# Reading the interface of a minibinder against a Uma2 family endonuclease

The target is a Uma2 family endonuclease from an Anaerolineae bacterium, and the sequence shown may be one domain of it.

Target sequence: MVSQTNPIQAVRTAEEFDAFLAQFHTGDEIYEFIGGEIVEVPSNPYASEVGGTIFFFFKLFVREHAIAGHVTPADGGYWVSGERYAPDVAYISQERLPEPITKGYCPNPPNLAVEVVSDETSSEELNRLRWKITNYLAAETVAWVVFPVSQRVEVYVPGQPVQLLGIDDTLDGGTILPGFQLPVREIFK

The site combines a target helix with neighbouring strands and loops. The binder, a 65-residue miniprotein, meets it with two helices.

Starting binder: SAEELQAELHRIETEAVALVRRHVAKLESEEGASQADRLEHRRQQMALVGRYFRVQDEWVPAVRQ

Backbone model:
């Protein structure tokens, strides 16, 4: 008799996540390692476009100002506070990443991570984002959480209360990307 | 007050750094983190996340609205 109906789902390890990616990543799905679980990143076409717009403005800025850091789109992955995240857009300084990573996830957290919400009514997605935000902040990562349907952005800076930005406000690169400014309106068309 | 809420956010963030450091140290140890260690970390972080966002939810009305 085979008795394998039972095991309580074990919390996975980051090594199990890395092995999962090496063996099972056969499509264009993006995965994260959050709270001991392997989680597929939710997406939709408009959220993807919003992320692409933000990536474009970051990339343009770093190119125009000859900034040595790196900007990654949604496929870029980072180690954050013992977990593995794939933010929709990220900036990482040359100090944190002196040489490009050509295999696996970046072993240092980004300086700035942008998370675009795909379903603003999903308590599961929002709870995972709240979990990720605390881990970003613990890694000295600024987090932008973008809400495409309600056209607003929440900005989380270590040591500061959340900033709530609407359509008439402007995102500021702060000390991470001095001089970078992006009107919220531009993100949503 | 806004200063009291901001001070509480700082304390919680300090606790988050400490929690992360302990967890990562176990992950990197020779024995690694046991399943019990991982479950306890998840419990502790879930509680911390709840505290952090309760303070944030109080701060926003107190400062802006």
């Amino acid at each position: 008799m085979v008795s394998q109906t039972n095991p309580i789902q074990a919390v996975r390890t980051a090594e199990e996540f890395d092995a999962f990616l090496a063996q099972f990543h056969t499509g264009d799905e993006i995965y994260e390692f959050i709270g001991g679980e392997i989680v597929e990143v939710p997406s939709n076409p408009y959220a993807s476009e919003v992320g692409g717009t933000i990536f474009f403005f970051f990339k343009l800025f770093v190119r125009e100002h000859a900034i040595a850091g790196h900007v990654t789109p949604a496929d870029g992955g980072y180690w954050v506070s013992g977990e593995r995240y794939a933010p929709d857009v990220a900036y990482i300084s040359q100090e944190r990443l002196p040489e490009p990573i050509t295999k696996g996830y970046c072993p240092n957290p980004p300086n700035l991570a942008v998370e675009v919400v795909s379903d603003e009514t999903s308590s599961e997605e929002l709870n995972r984002l709240r979990w990720k935000i605390t881990n970003y902040l613990a890694a000295e990562t600024v987090a932008w959480v973008v809400f495409p349907v309600s056209q607003r952005v929440e900005v989380y800076v270590p040591g500061q209360p959340v900033q709530l930005l609407g359509i008439d406000d402007t995102l500021d690169g702060g000390t991470i990307l001095p001089g970078f400014q992006l009107p919220v309106r531009e993100i949503f068309k | 007050s806004a200063e009291e809420l901001q001070a509480e956010l700082h304390r919680i963030e300090t606790e988050a750094v400490a929690l992360v450091r302990r967890h990562v140290a176990k992950l990197e140890s020779e024995e690694g983190a046991s399943q019990a260690d991982r479950l306890e970390h998840r419990r502790q972080q879930m509680a911390l996340v709840g505290r952090y966002f309760r303070v944030q939810d109080e701060w926003v009305p107190a400062v802006r609205q």

The target helix presents R130, W131, T134 and A138, while the stretches around V11 and P161 extend the site. All structures and binding outcomes here are computed predictions rather than laboratory measurements. Each mutant carries a substitution in the binder and is compared with the reference, the best design so far, initially the starting binder.

## 1. V20->A

In binder helix 1, V20 rests against target S81 and A138. With V20->A, the binder is predicted to grip about as well as the reference. Alanine only grazes those residues, suggesting that the fuller contact adds little. Valine stays.

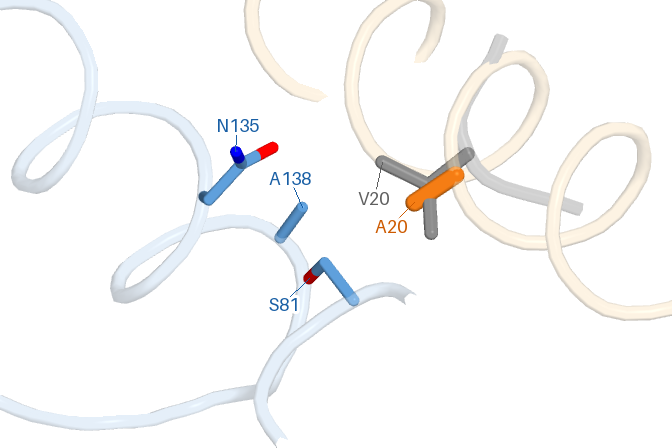
V20->A beside target S81, N135 and A138, with the old side chain gray, the new one orange and target residues blue. Throughout, dashed lines are the polar contacts of just the one model drawn; only those that persist from model to model count as bonds in the text.

## 2. Q35->I

Q35, in helix 2, touches target A10 and hydrogen-bonds to the backbone of target V11. In predicted binding, the Q35->I mutant is essentially unchanged. Isoleucine's side chain cannot hydrogen-bond and finds no lasting contact, so this attachment appears dispensable. The reference stands.

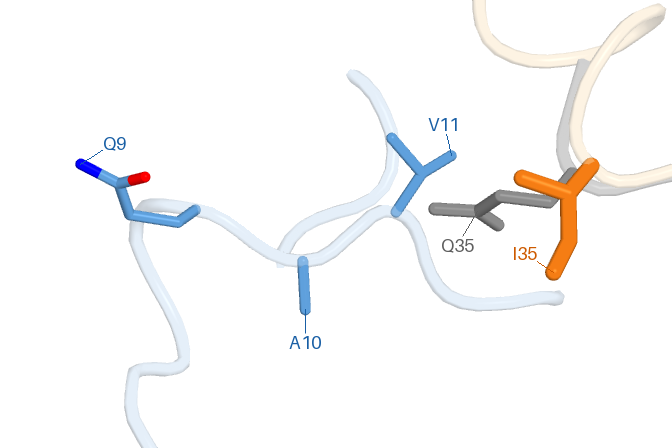
Q35->I near target Q9, A10 and V11.

## 3. V17->K

V17 in helix 1 lies against target A138. All told, the V17->K mutant is expected to bind much like the reference. Lysine keeps that contact and adds a salt bridge to target E140, whose benefit may be offset by the cost of shedding water. It is not carried forward.

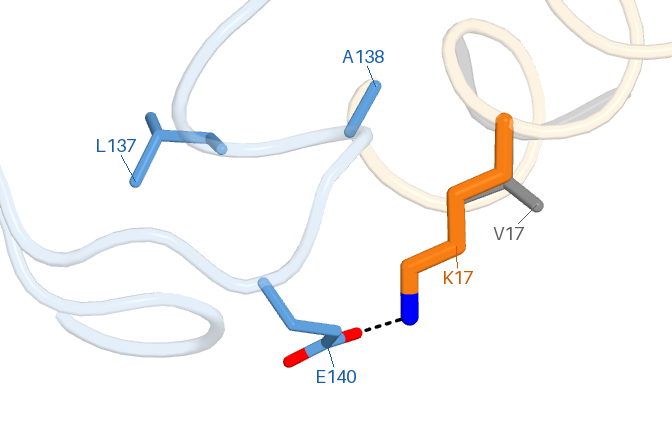
V17->K with target L137, A138 and E140.

## 4. D57->G

D57 in helix 2 forms a salt bridge with target R130. After D57->G, computed affinity is on a par with the reference. Glycine makes no stable target contact, which suggests the ion pair contributes little overall. Aspartate remains.

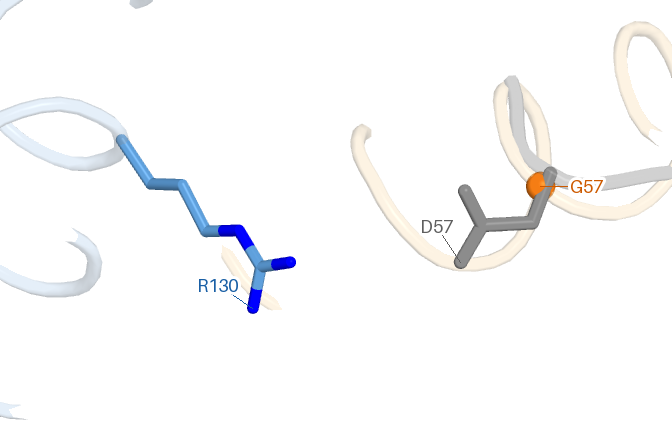
D57->G and target R130.

## 5. V60->T

V60, late in helix 2, meets target L164. With V60->T, the modelled grip is about the same. Threonine preserves the contact, probably because its branched shape resembles valine's despite the polar hydroxyl. The reference keeps valine.

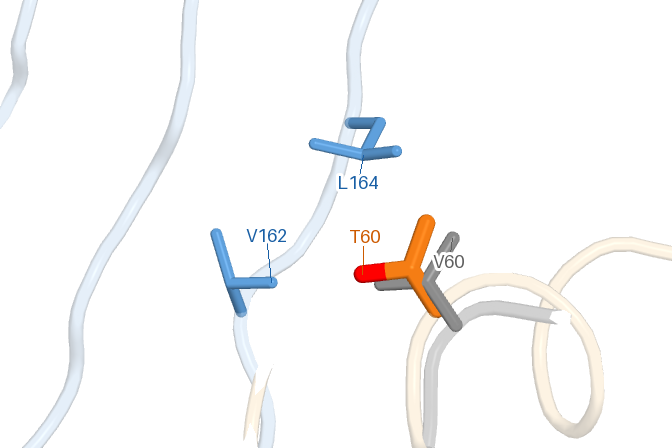
V60->T alongside target V162 and L164.

## 6. R64->A

R64, in the binder's terminal loop, only brushes target L164. Predicted binding for the R64->A mutant is effectively unaltered. That contact disappears, as does the hydrogen bond from binder R42 to the target G35 backbone, so neither seems essential. The substitution is set aside.

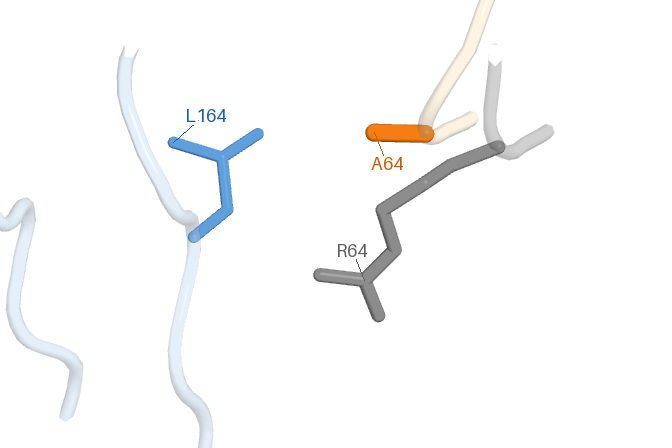
R64->A near target L164.

## 7. Q45->N

Q45 in helix 2 leans on target W131 and hydrogen-bonds to target T134 and N135. Overall, the Q45->N mutant is predicted to bind about as strongly. Asparagine, one methylene shorter, keeps the tryptophan contact but loses the hydrogen bonds, which water may replace at little cost. Glutamine is retained.

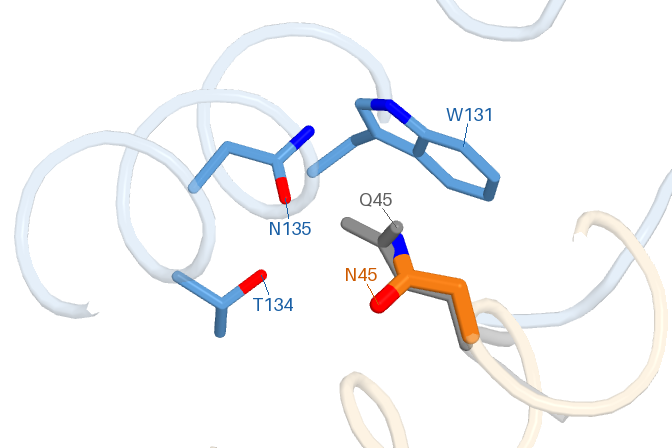
Q45->N with target W131, T134 and N135.

## 8. L27->H

L27 in helix 1 makes glancing contact with target G82. After L27->H, expected affinity is level with the reference. Histidine hydrogen-bonds to target E15, and binder R38 gains a bond to the target V11 backbone. These additions bring no evident benefit, and leucine stays.

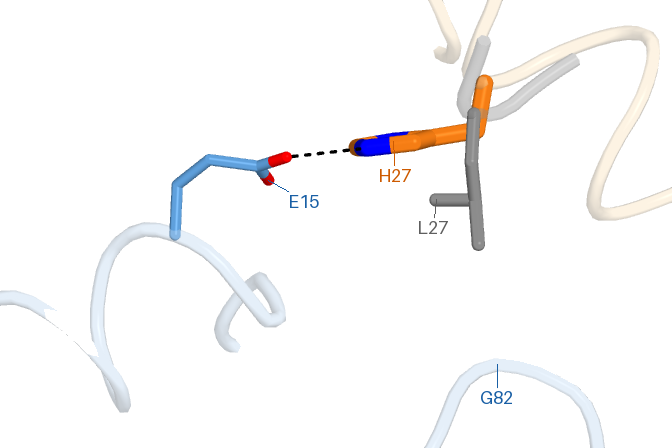
L27->H beside target E15 and G82.

## 9. R42->H

R42 in helix 2 engages the target through a hydrogen bond to the G35 backbone, a salt bridge with E37 and contact with W131. With R42->H, the predicted grip hardly changes. Histidine sits against G35 and W131 without the polar links, so packing may suffice here. The reference is unchanged.

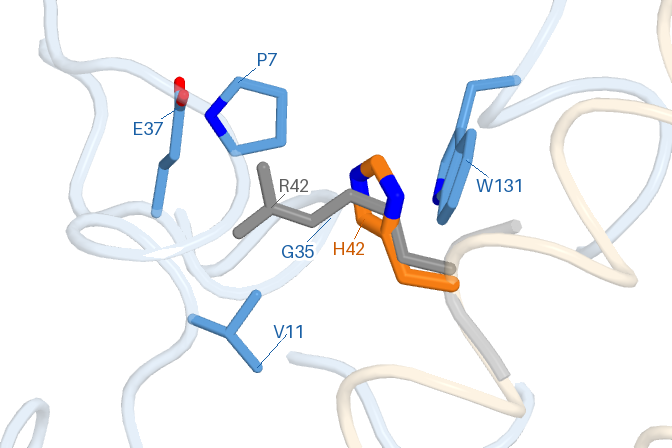
R42->H among target V11, G35, E37 and W131.

## 10. R38->K

R38 in helix 2 lies along target V11 and T13. In computed binding, the R38->K mutant is comparable to the reference. Lysine instead hydrogen-bonds to the target R12 backbone. Elsewhere, contacts with target Q160 and V162 appear while some with P161 and W131 vanish, perhaps an even trade. Arginine remains.

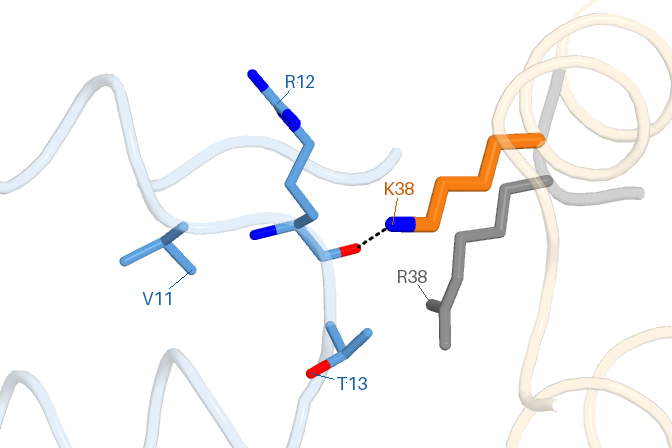
R38->K next to target V11, R12 and T13.

## 11. R42->Q

Binder R42, which contacts target G35, E37 and W131, now becomes glutamine. On balance, the R42->Q mutant is modelled to bind much as before. Glutamine keeps the G35 backbone bond and W131 contact but lacks the salt bridge. As with histidine, this suggests that a positive charge is optional here. The substitution is not kept.

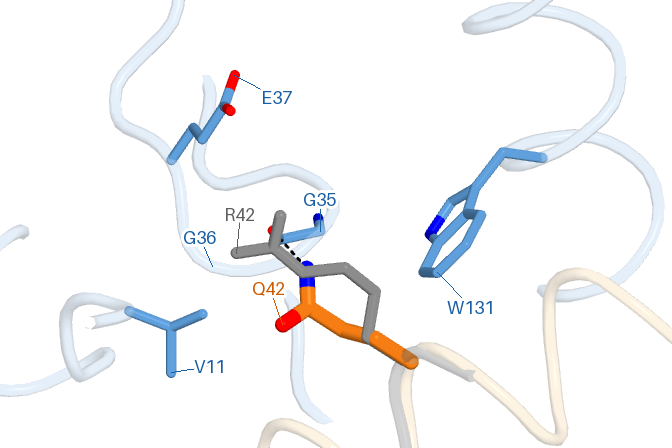
R42->Q among target V11, G35, E37 and W131.

## 12. E13->Q

E13 in helix 1 touches target P158 and hydrogen-bonds to the target G159 backbone. After E13->Q, the binder shows a predicted gain in affinity over the reference. Glutamine hydrogen-bonds to the target L137 backbone and nestles against L137, P158 and G159.

The two side chains are similar in size, but glutamine is neutral and can donate hydrogen bonds to backbone carbonyl oxygens, which ionized glutamate cannot. It is also easier to withdraw from water, so it plausibly suits this spot better. This mutant becomes the reference.

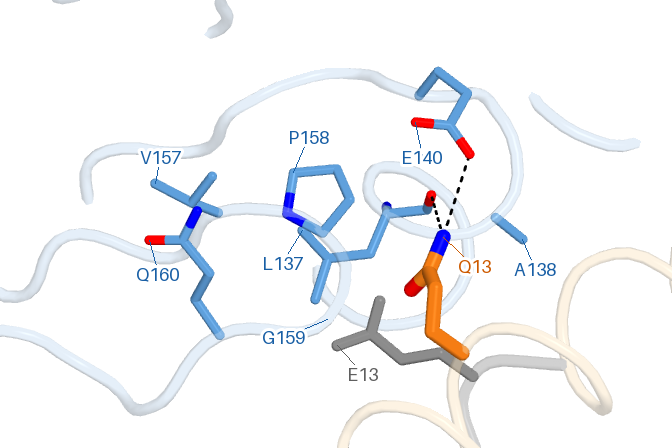
E13->Q with target L137, E140, P158, G159 and Q160.

## 13. Q56->K

In the new reference, Q56 of helix 2 hydrogen-bonds to the target backbone at Q160 and V162 and rests on target P161 and V162. With Q56->K, the binder is predicted to grip the target better. Lysine forms a salt bridge with target E154, although it also approaches the positive charge of target R152.

Other contacts shift too. Binder H10 meets target G159, binder R42 hydrogen-bonds to the target Q9 backbone and binder Y52 to target R130, while binder V49 leaves target W131. The salt bridge and the adjusted fit together probably outweigh the repulsion. The reference now carries E13->Q and Q56->K.

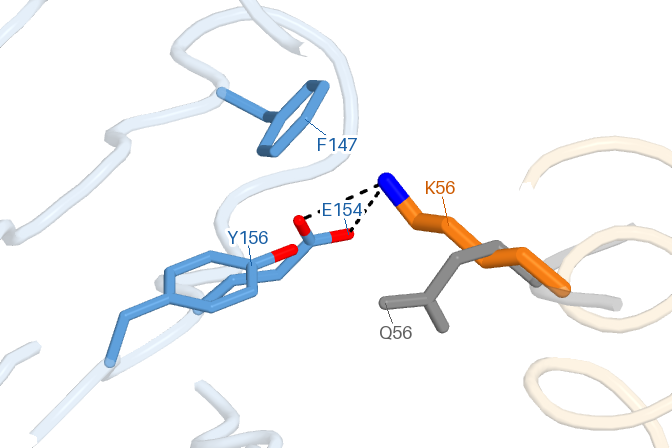
Q56->K, with the old binder laid onto the new pose, near target F147, E154 and Y156.

## 14. V49->A

V49 in helix 2 now touches target N127 and R130. Predicted binding for the V49->A mutant is about the same. Alanine retains only R130. Binder A16 and V20 lose target T134, but new contacts, including binder H41 against target W131, may compensate. Valine stays.

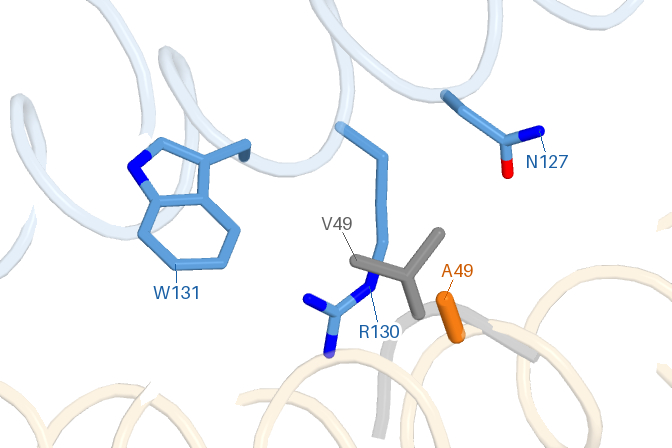
V49->A beside target N127, R130 and W131.

## 15. R21->K

R21 in helix 1 touches target A138, hydrogen-bonds to its backbone and forms a salt bridge with target E140. All told, the R21->K mutant is expected to bind about equally well. Lysine loses the backbone bond but preserves the packing and ion pair, apparently an adequate replacement. The reference keeps arginine.

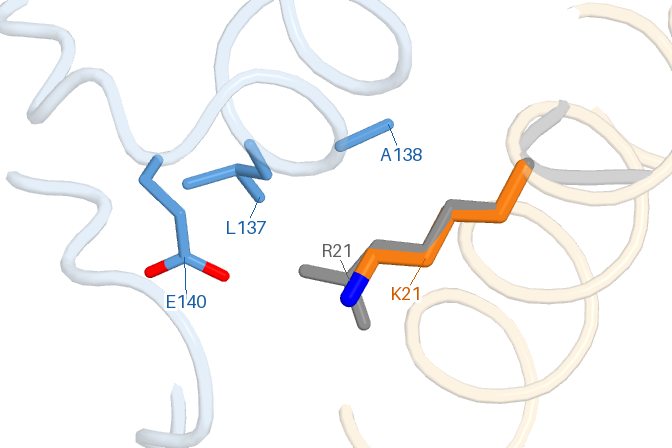
R21->K near target L137, A138 and E140.

## 16. H10->F

H10 in helix 1 lies against target G159, Q160 and P161. After H10->F, modelled affinity roughly matches the reference. Phenylalanine covers the same residues, suggesting that either flat ring serves, whatever its polarity. Histidine remains.

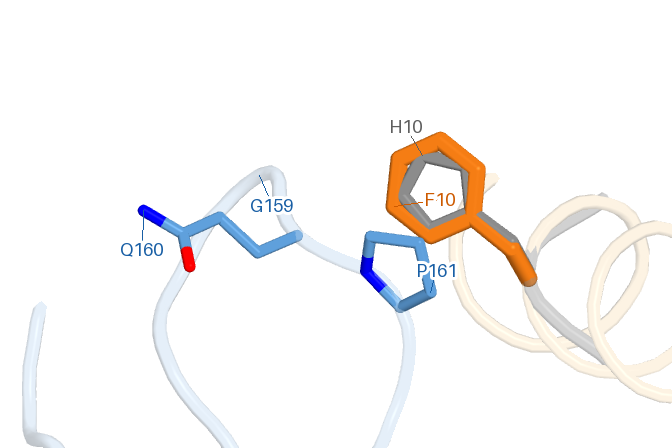
H10->F alongside target G159, Q160 and P161.

## 17. R21->W

Binder R21, the partner of target A138 and E140, now becomes tryptophan. With R21->W, the predicted grip is little different. Tryptophan keeps the A138 contact and backbone bond but loses the salt bridge, and some contacts shift elsewhere. Taken with the lysine mutant, this suggests neither polar interaction is individually required. Arginine is retained.

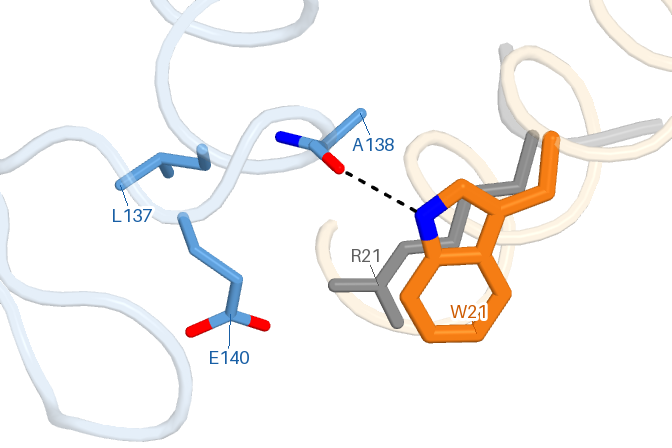
R21->W near target L137, A138 and E140.

## 18. V24->A

V24 in helix 1 meets target S81. In computed binding, the V24->A mutant is essentially unchanged. Alanine still reaches S81, so the extra bulk seems unnecessary, although helix 2 contacts rearrange around target Q9 to V11. The substitution is not adopted.

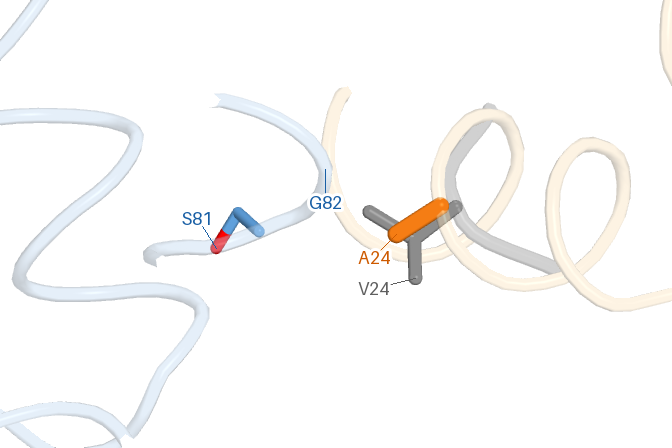
V24->A with target S81 and G82.

## What this target wants from a binder

The best design carries E13->Q and Q56->K, and its predicted binding is far better than that of the starting binder, with a confidently modelled interface.

Final binder: SAEELQAELHRIQTEAVALVRRHVAKLESEEGASQADRLEHRRQQMALVGRYFRVKDEWVPAVRQ

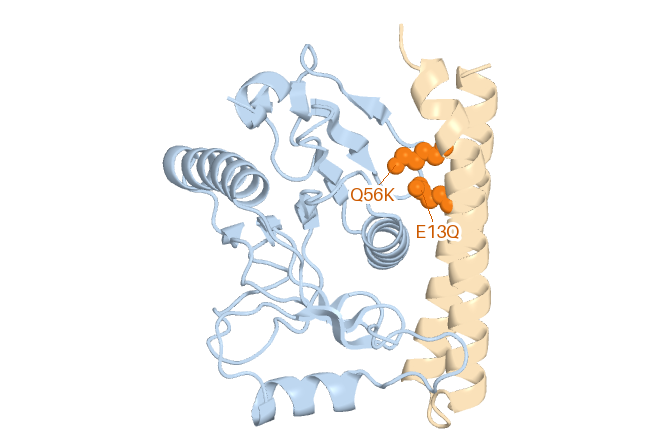
The final complex, with the target pale blue, the binder pale orange and the side chains from E13->Q and Q56->K as orange spheres.

The predictions favor a neutral amide at binder position 13, beside target L137 and the loop around Q160. With that in place, they favor lysine at position 56, within reach of target E154.

Much of the remaining interface follows the target helix. Binder A16, V17 and V20 offer small nonpolar side chains to target T134, N135 and A138. Binder R42, Q45 and M46 gather around target W131, while binder V49 and the aromatic Y52 and F53 meet target R130. Beyond that helix, the rings of binder H10 and W59 cover the target stretch from G159 to L164. Several of these positions are never varied, so their importance is inferred from contacts alone.

No substitution is predicted to weaken binding clearly, so evidence on what to avoid is limited. The predictions argue against returning to glutamate at 13 or glutamine at 56, and against assuming that every added polar contact helps: those introduced at binder positions 17 and 27 leave expected affinity about where it was.